The binder covers a mostly helical surface of a RidA family protein from Hyphomicrobiales, where small nonpolar side chains lie among charged ones. It is a nanobody (VHH) of 122 residues, numbered sequentially along the chain rather than by an antibody scheme. All structures and binding effects described here come from computation, and none has been measured.

Target sequence: MNIQRINTRNLPHRGDSVTWNGCVHLSGIMPSDETVSIAEQTADVLREIEAQLANAGTSKAALISATVWLADLDRDFEGFNAVWRGWVDRDNLPARACVQAKLHGKGLLEIAAIAATPPV

Starting nanobody sequence: QVQLQESGGGLVQAGGSLRLSCAVSGSDFSKNSYGWYRQAPGKQREFVASIFRSGRTIYRDSVKGRFTISRDNAKNTVYLQMNSLKPEDTAVYYCNAEVPIDPSGRIYKDYWGQGTQVTVSS

Folding the sequences together gives this model.
């Protein structure tokens, strides 16, 4: 059983990603600047998702699922979704859930993603 | 069936203005949400502005105060007024429509235009 782990952010309690059985699992990604709009926070999280997928040898074209947590669903769903729709690979849409949750800190969103590894 | 046609792009000097138009056909215009997105060479497409069915608008922070999204239900047209243009605004601009297929608006279809080039010279 071959498990590949990436921790370029050097966090003591979780990695960037874990790859096993053809799937790359990203840790939840939160915005780096909690003071900007939902549009900017979403764009920031999506850029980091792409960077982490690239580090694991894959891309958003291989996304399988995305779980989106919004701190305030009623206020921020439309703004989040507008940014998401401009970013997502239209030919390779992932499964997605977008729900409200109390988030740690003051960020407006967090996303956990799973992608396939590219074929050999 | 649903079609979006952008127009109004072109070459403009920094500090100038342009108004983009997006003509919409094949749906009930007033029931849709609309957005503008842009893609610069070598970059991924990015969100610029949206106007939702409710009339609420949202902008990326870098264009807020300079760009205005609006719609004219009588003309079935979405606009993006771009003022104080900067070279970093250079991109192909795409109109997007989110067309609900259920009464609650939770399920929708997504439509895109072919884009219009905006070039801002310094």
């Amino acid at each position: 059983m071959n498990i590949q782990r990436i921790n370029t952010r050097n966090l003591p309690h979780r990695g960037d990603s874990v790859t096993w059985n053809g799937c790359v699992h990203l840790s939840g990604i939160m915005p780096s600047d909690e003071t900007v709009s939902i549009a900017e926070q979403t764009a920031d999280v999506l850029r980091e998702i792409e960077a982490q997928l690239a580090n694991a040898g894959t891309s958003k074209a291989a996304l399988i699922s995305a779980t989106v947590w919004l701190a305030d669903l009623d206020r921020d769903f439309e703004g989040f979704n507008a940014v998401w729709r401009g970013w997502v690979d239209r030919d390779n849409l992932p499964a997605r859930a977008c729900v409200q949750a109390k988030l740690h800190g003051k960020g407006l969103l967090e996303i956990a993603a799973i992608a396939a590894t590219p074929p050999v | 069936q649903v079609q979006l046609q952008e127009s109004g792009g072109g070459l403009v000097q920094a500090g100038g203005s342009l108004r983009l138009s997006c003509a919409v056909s094949g749906s009930d215009f007033s029931k849709n949400s609309y957005g503008w997105y842009r893609q610069a060479p070598g970059k991924q497409r990015e969100f610029v502005a949206s106007i939702f069915r409710s009339g609420r608008t949202i902008y990326r922070d870098s264009v807020k105060g300079r760009f205005t999204i609006s719609r004219d239900n009588a003309k079935n047209t979405v606009y993006l007024q771009m003022n104080s243009l900067k070279p970093e605004d250079t991109a192909v601009y795409y109109c997007n429509a989110e067309v609900p297929i259920d009464p609650s608006g939770r399920i929708y279809k997504d439509y895109w235009g072919q884009g219009t080039q905006v070039t801002v010279s310094s």

At the start, the binder's framework residues Y37 and F47 rest on target A82 and its neighbors, while Q44, R60 and D61 make polar contacts nearby. From CDR2, F52 and R56 meet target E78. From CDR3, N96, E98, Y108 and D110 gather around target R85. Substitutions always refer to the binder, and each mutant is made from and compared with the baseline, the best design up to that point.

Mutant 1 combines Y108R and D110V in CDR3, and predicted affinity is much lower. No reliable pose emerges. In the baseline, Y108 hydrogen-bonds to target N81 and lies against target R85, while D110 forms a salt bridge with that arginine. Removing the acid and adding a positive charge beside R85 probably turns attraction into repulsion.

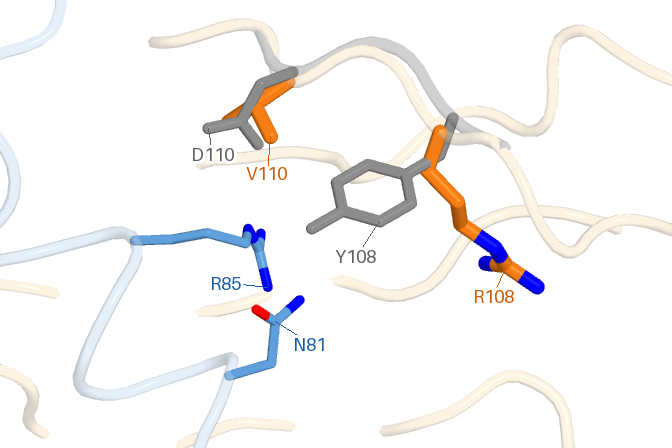
Y108R and D110V overlaid on the baseline pose near target N81 and R85, with old side chains gray, new ones orange and target residues blue. These views use one predicted model apiece and draw its polar contacts as dashes; the text goes by what most predictions agree on, which may be fewer bonds.

Mutant 2, with S50F, A97W and Y108Q, is predicted to diminish binding sharply. The model cannot place it with confidence. S50 in CDR2 only grazes target A82, so a phenylalanine may not fit there, and glutamine lacks the ring that Y108 lays on target R85. A97 has no lasting target contact, though tryptophan could disturb the base of CDR3.

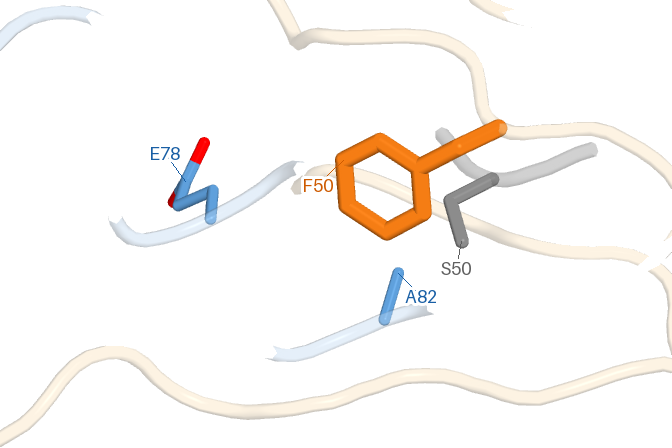
S50F beside target E78 and A82.

For mutant 3, which carries S50E, F52E and N96Y, predicted affinity is far lower. Its position on the target is uncertain. F52 normally packs against target E78, so the new CDR2 glutamates would replace a ring contact with negative charge near an acid. N96Y also puts a bulky ring where a small amide hydrogen-bonds to target R85. Any of these could contribute.

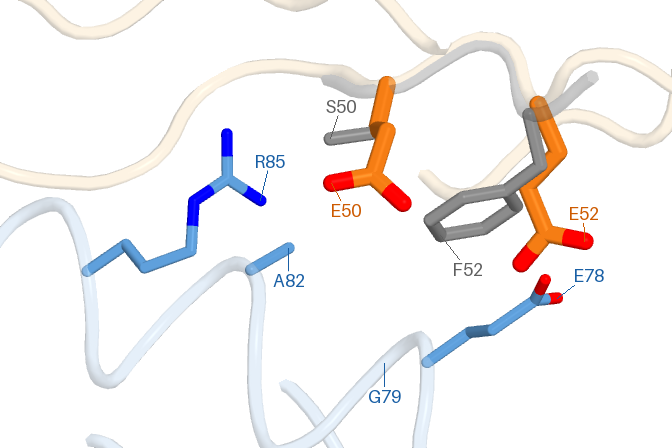
F52E and S50E overlaid on the baseline pose near target E78, G79, A82 and R85.

Mutant 4 pairs R56Y in CDR2 with R106G in CDR3, and is predicted to diminish binding greatly. It finds no dependable binding mode. R56 forms a salt bridge with target E78 and hydrogen-bonds to the backbone of target R75, and tyrosine cannot supply its charge. R106 makes no stable contact, but a glycine there might loosen the loop.

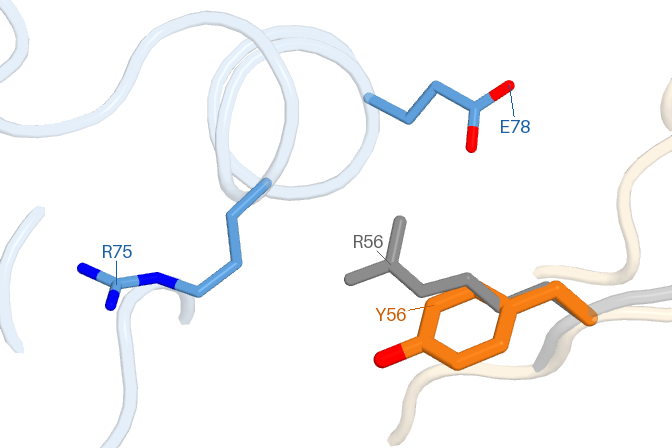
R56Y overlaid on the baseline pose near target R75 and E78.

Mutant 5 introduces A97I and I101L in CDR3, and predicted affinity is higher. Neither position holds a contact with the target before or after, so the contacts do not explain the gain. Better packing within the nanobody is one possibility. Both substitutions are carried into the new baseline.

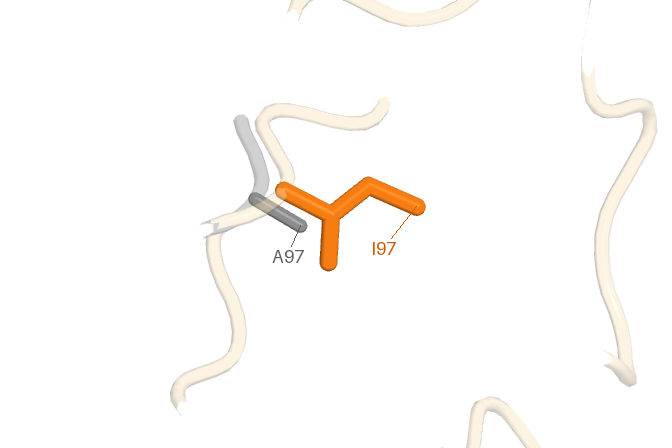
A97I, with no target residue close enough to be drawn.

With F52Y, I58M and N96V, mutant 6 has much lower predicted affinity. No trustworthy pose is obtained. In the baseline, F52 lies on target E78, I58 fits against target A39 and G79, and N96 hydrogen-bonds to target R85. Tyrosine keeps the ring, whereas methionine is longer and more flexible than isoleucine and valine has no polar group, making those two the likelier causes.

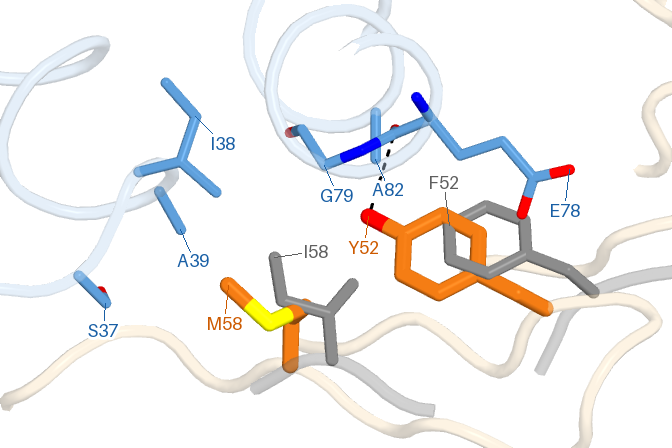
F52Y and I58M near target S37, I38, A39, E78, G79 and A82.

E98Q and D110Y, together in mutant 7, are predicted to diminish binding severely. The complex no longer settles into a clear arrangement. E98 forms a salt bridge with target R85, and D110 in this baseline pairs with both R85 and R90. Neutralizing both acids leaves these target arginines without a countercharge, although the result cannot say which acid matters more.

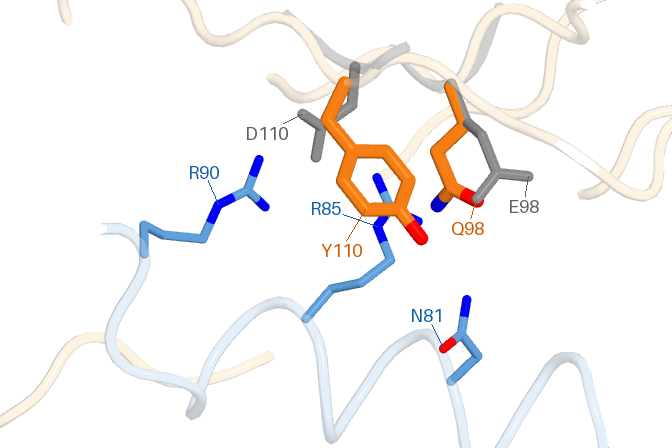
D110Y and E98Q overlaid on the baseline pose near target N81, R85 and R90.

Mutant 8 changes CDR2 with S50N, R56E and Y59V, and predicted affinity is far lower. N50 packs on target A82 and hydrogen-bonds to target R85, which also gains contacts from the binder's Y37, D110 and W112. However, E56 loses the arginine's hold on target R75 and E78, and V59 loses a faint contact with target A39. The charge reversal near E78 plausibly outweighs the additions, a reminder that new contacts need not mean a better design.

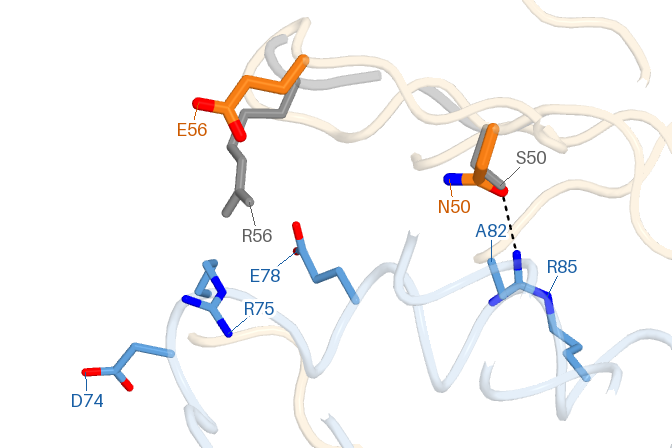
S50N and R56E near target D74, R75, E78, A82 and R85.

In mutant 9, R56K, N96S and Y108R leave predicted affinity much lower. The docking geometry is unresolved. Lysine keeps the positive charge that R56 presents to target E78, but serine may be too short to reach target R85 as N96 does. Y108R again exchanges a ring lying on R85 for a like charge, a plausible cause shared with mutant 1.

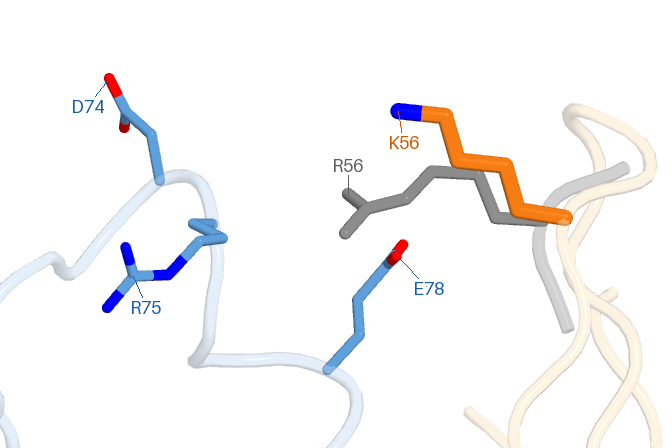
R56K overlaid on the baseline pose near target D74, R75 and E78.

Mutant 10 has F52Y and Y59A, and predicted affinity is essentially unchanged. Y52 still packs on target E78 and adds a hydrogen bond to its backbone, while the binder's I58 trades contact with target A39 for E78. Position 59 remains marginal with alanine. Tyrosine thus seems acceptable at 52, which points further toward I58M or N96V in mutant 6. The baseline stays as it is.

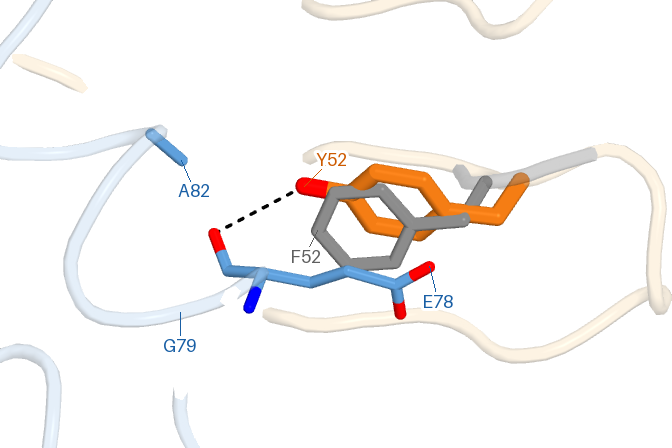
F52Y beside target E78, G79 and A82.

Mutant 11, carrying Y59H and E98V, is predicted to boost binding. H59 skims target A39 just as tyrosine does. V98 gives up the salt bridge with target R85 but still packs against it, and the binder's D110 now packs there too while keeping its salt bridges. Arginine has a hydrocarbon stem that suits a nonpolar neighbor, so a single acid may be enough at this site. The two substitutions are not tested separately, and both join the baseline.

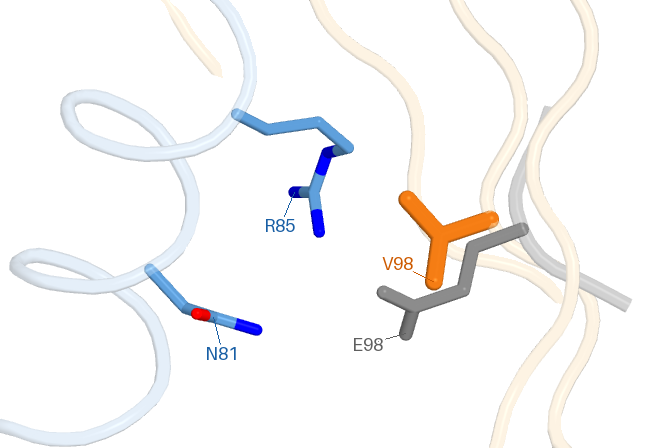
E98V beside target N81 and R85.

Mutant 12 makes Y108T and D110Y, and predicted affinity is far lower. The model offers no convincing placement. Y108 in this baseline hydrogen-bonds to target N81 and R85, a reach that threonine probably lacks. With valine already at binder position 98, D110Y also removes the remaining acid that pairs with target R85 and R90.

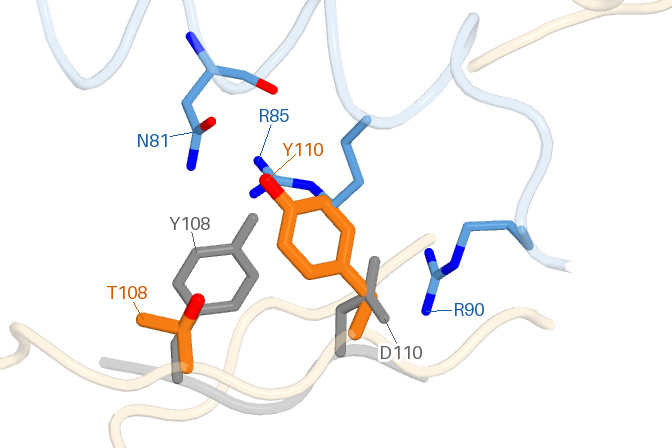
D110Y and Y108T overlaid on the baseline pose near target N81, R85 and R90.

S33H in CDR1 and R56K in CDR2 make up mutant 13, whose predicted affinity is about level with the baseline. H33 packs on target E78, which serine only brushes. K56 loses the salt bridge to E78 and keeps just a slight contact with target R75, and the binder's N96 loses its hydrogen bond to target R85. Gains and losses may cancel, or those polar bonds may count for little. Neither substitution is kept.

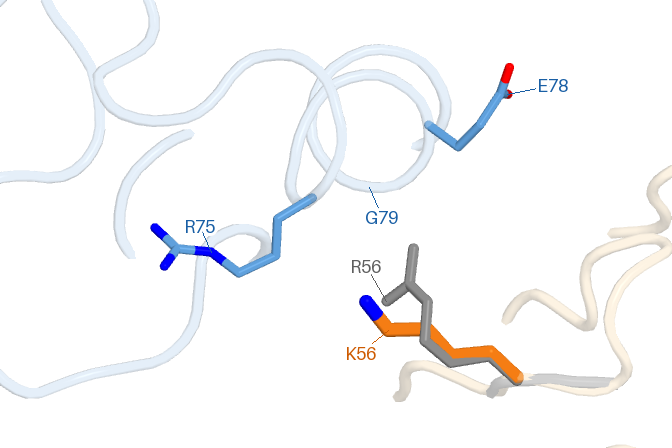
R56K near target R75, E78 and G79.

Mutant 14 lengthens two CDR3 side chains with V98L and D110E, and predicted affinity is lower. L98 still packs on target R85, and E110 preserves the salt bridges with target R85 and R90, but it no longer packs against R85 as aspartate does. Since charge is conserved, the loss suggests that this site also favors compact side chains.

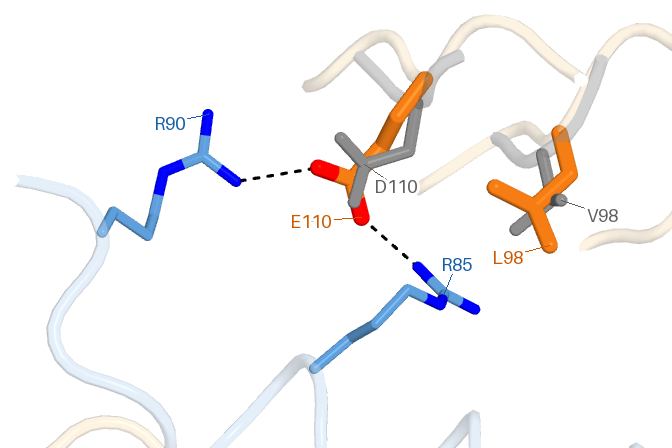
D110E and V98L beside target R85 and R90.

Mutant 15 combines H59Y, R106W and K109L, and predicted affinity is higher. Where R106 has no persistent contact, W106 packs on target F77 and C98, extending the interface onto a hydrophobic patch. The restored Y59 lightly touches target S37 and A39, L109 stays off the target, and the binder's N96 loses its hydrogen bond to target R85. The tryptophan is the likeliest source of the gain, though removing positive charge from CDR3 could also help. All three are carried forward.

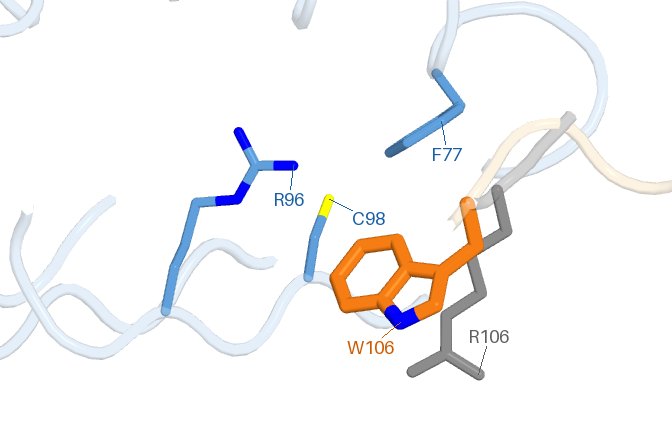
R106W near target F77, R96 and C98.

Y59S and D110N in mutant 16 are predicted to diminish binding drastically. No well-defined complex results. Y59 contacts the target only lightly, and other mutants accept alanine or histidine there. Asparagine is nearly the size of D110 but lacks its charge, so losing the salt bridges with target R85 and R90 is the more probable explanation.

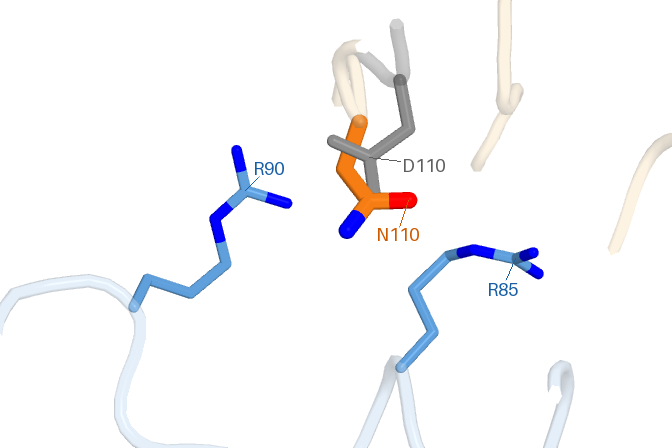
D110N overlaid on the baseline pose near target R85 and R90.

Mutant 17 carries N96I, V98S and Y108W, and predicted affinity is much lower. I96 packs on target R85, but S98 nearly loses touch with it. W108 lies against target F77 and N81, giving up the tyrosine's hydrogen bond to N81 and its packing on R85. Elsewhere in the binder, D110 loses its packing on R85 and its salt bridge with target R90, W112 moves from R85 to R90, Y37 meets R85, and R45 approaches the like charge of R90. The fit around both target arginines appears to be disrupted.

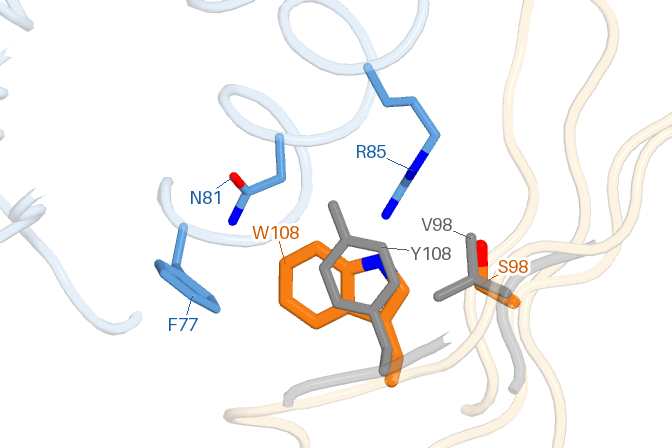
Y108W and V98S near target F77, N81 and R85.

The best design overall is mutant 15, with far higher predicted affinity than the start and a confidently modelled interface. Its net substitutions are A97I, E98V, I101L, R106W and K109L, all in CDR3.

Final nanobody sequence: QVQLQESGGGLVQAGGSLRLSCAVSGSDFSKNSYGWYRQAPGKQREFVASIFRSGRTIYRDSVKGRFTISRDNAKNTVYLQMNSLKPEDTAVYYCNIVVPLDPSGWIYLDYWGQGTQVTVSS

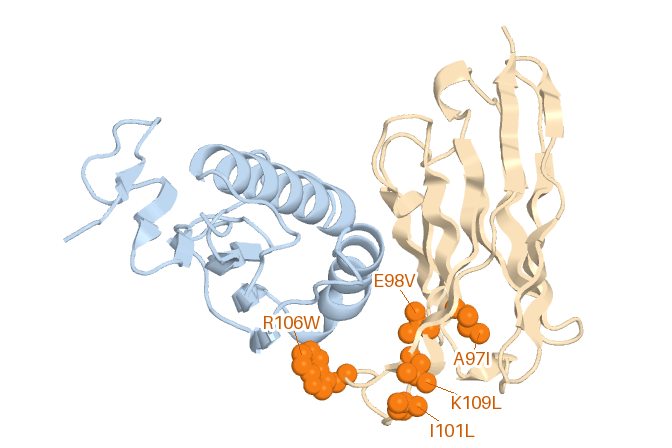
The final complex, with the target pale blue, the binder pale orange and side chains that differ from the start as orange spheres.

On this target, the predictions favor a binder that encloses R85 with both charge and close packing. That means aspartate at binder position 110 to pair with target R85 and R90, tyrosine at 108 to cover R85 and hydrogen-bond to target N81, and a compact nonpolar residue such as valine at 98. Tryptophan at 106 appears to suit target F77 and C98. Near target E78, the favored residues are phenylalanine or tyrosine at binder position 52 and a positive side chain at 56. The binder's Y37, F47 and I58 cover the small residues around target A39 and A82, while its Q44 and R60 bond with target E50 and E40 respectively. Of these five, only I58 is ever varied.

The predictions argue against neutralizing D110, replacing Y108, or adding positive charge beside target R85 or negative charge beside target E78. Every mutant that alters the binder's S50 or N96 also fares poorly, even though the N96 hydrogen bond itself seems dispensable. Because substitutions always come in groups, these preferences are inferences from recurring patterns.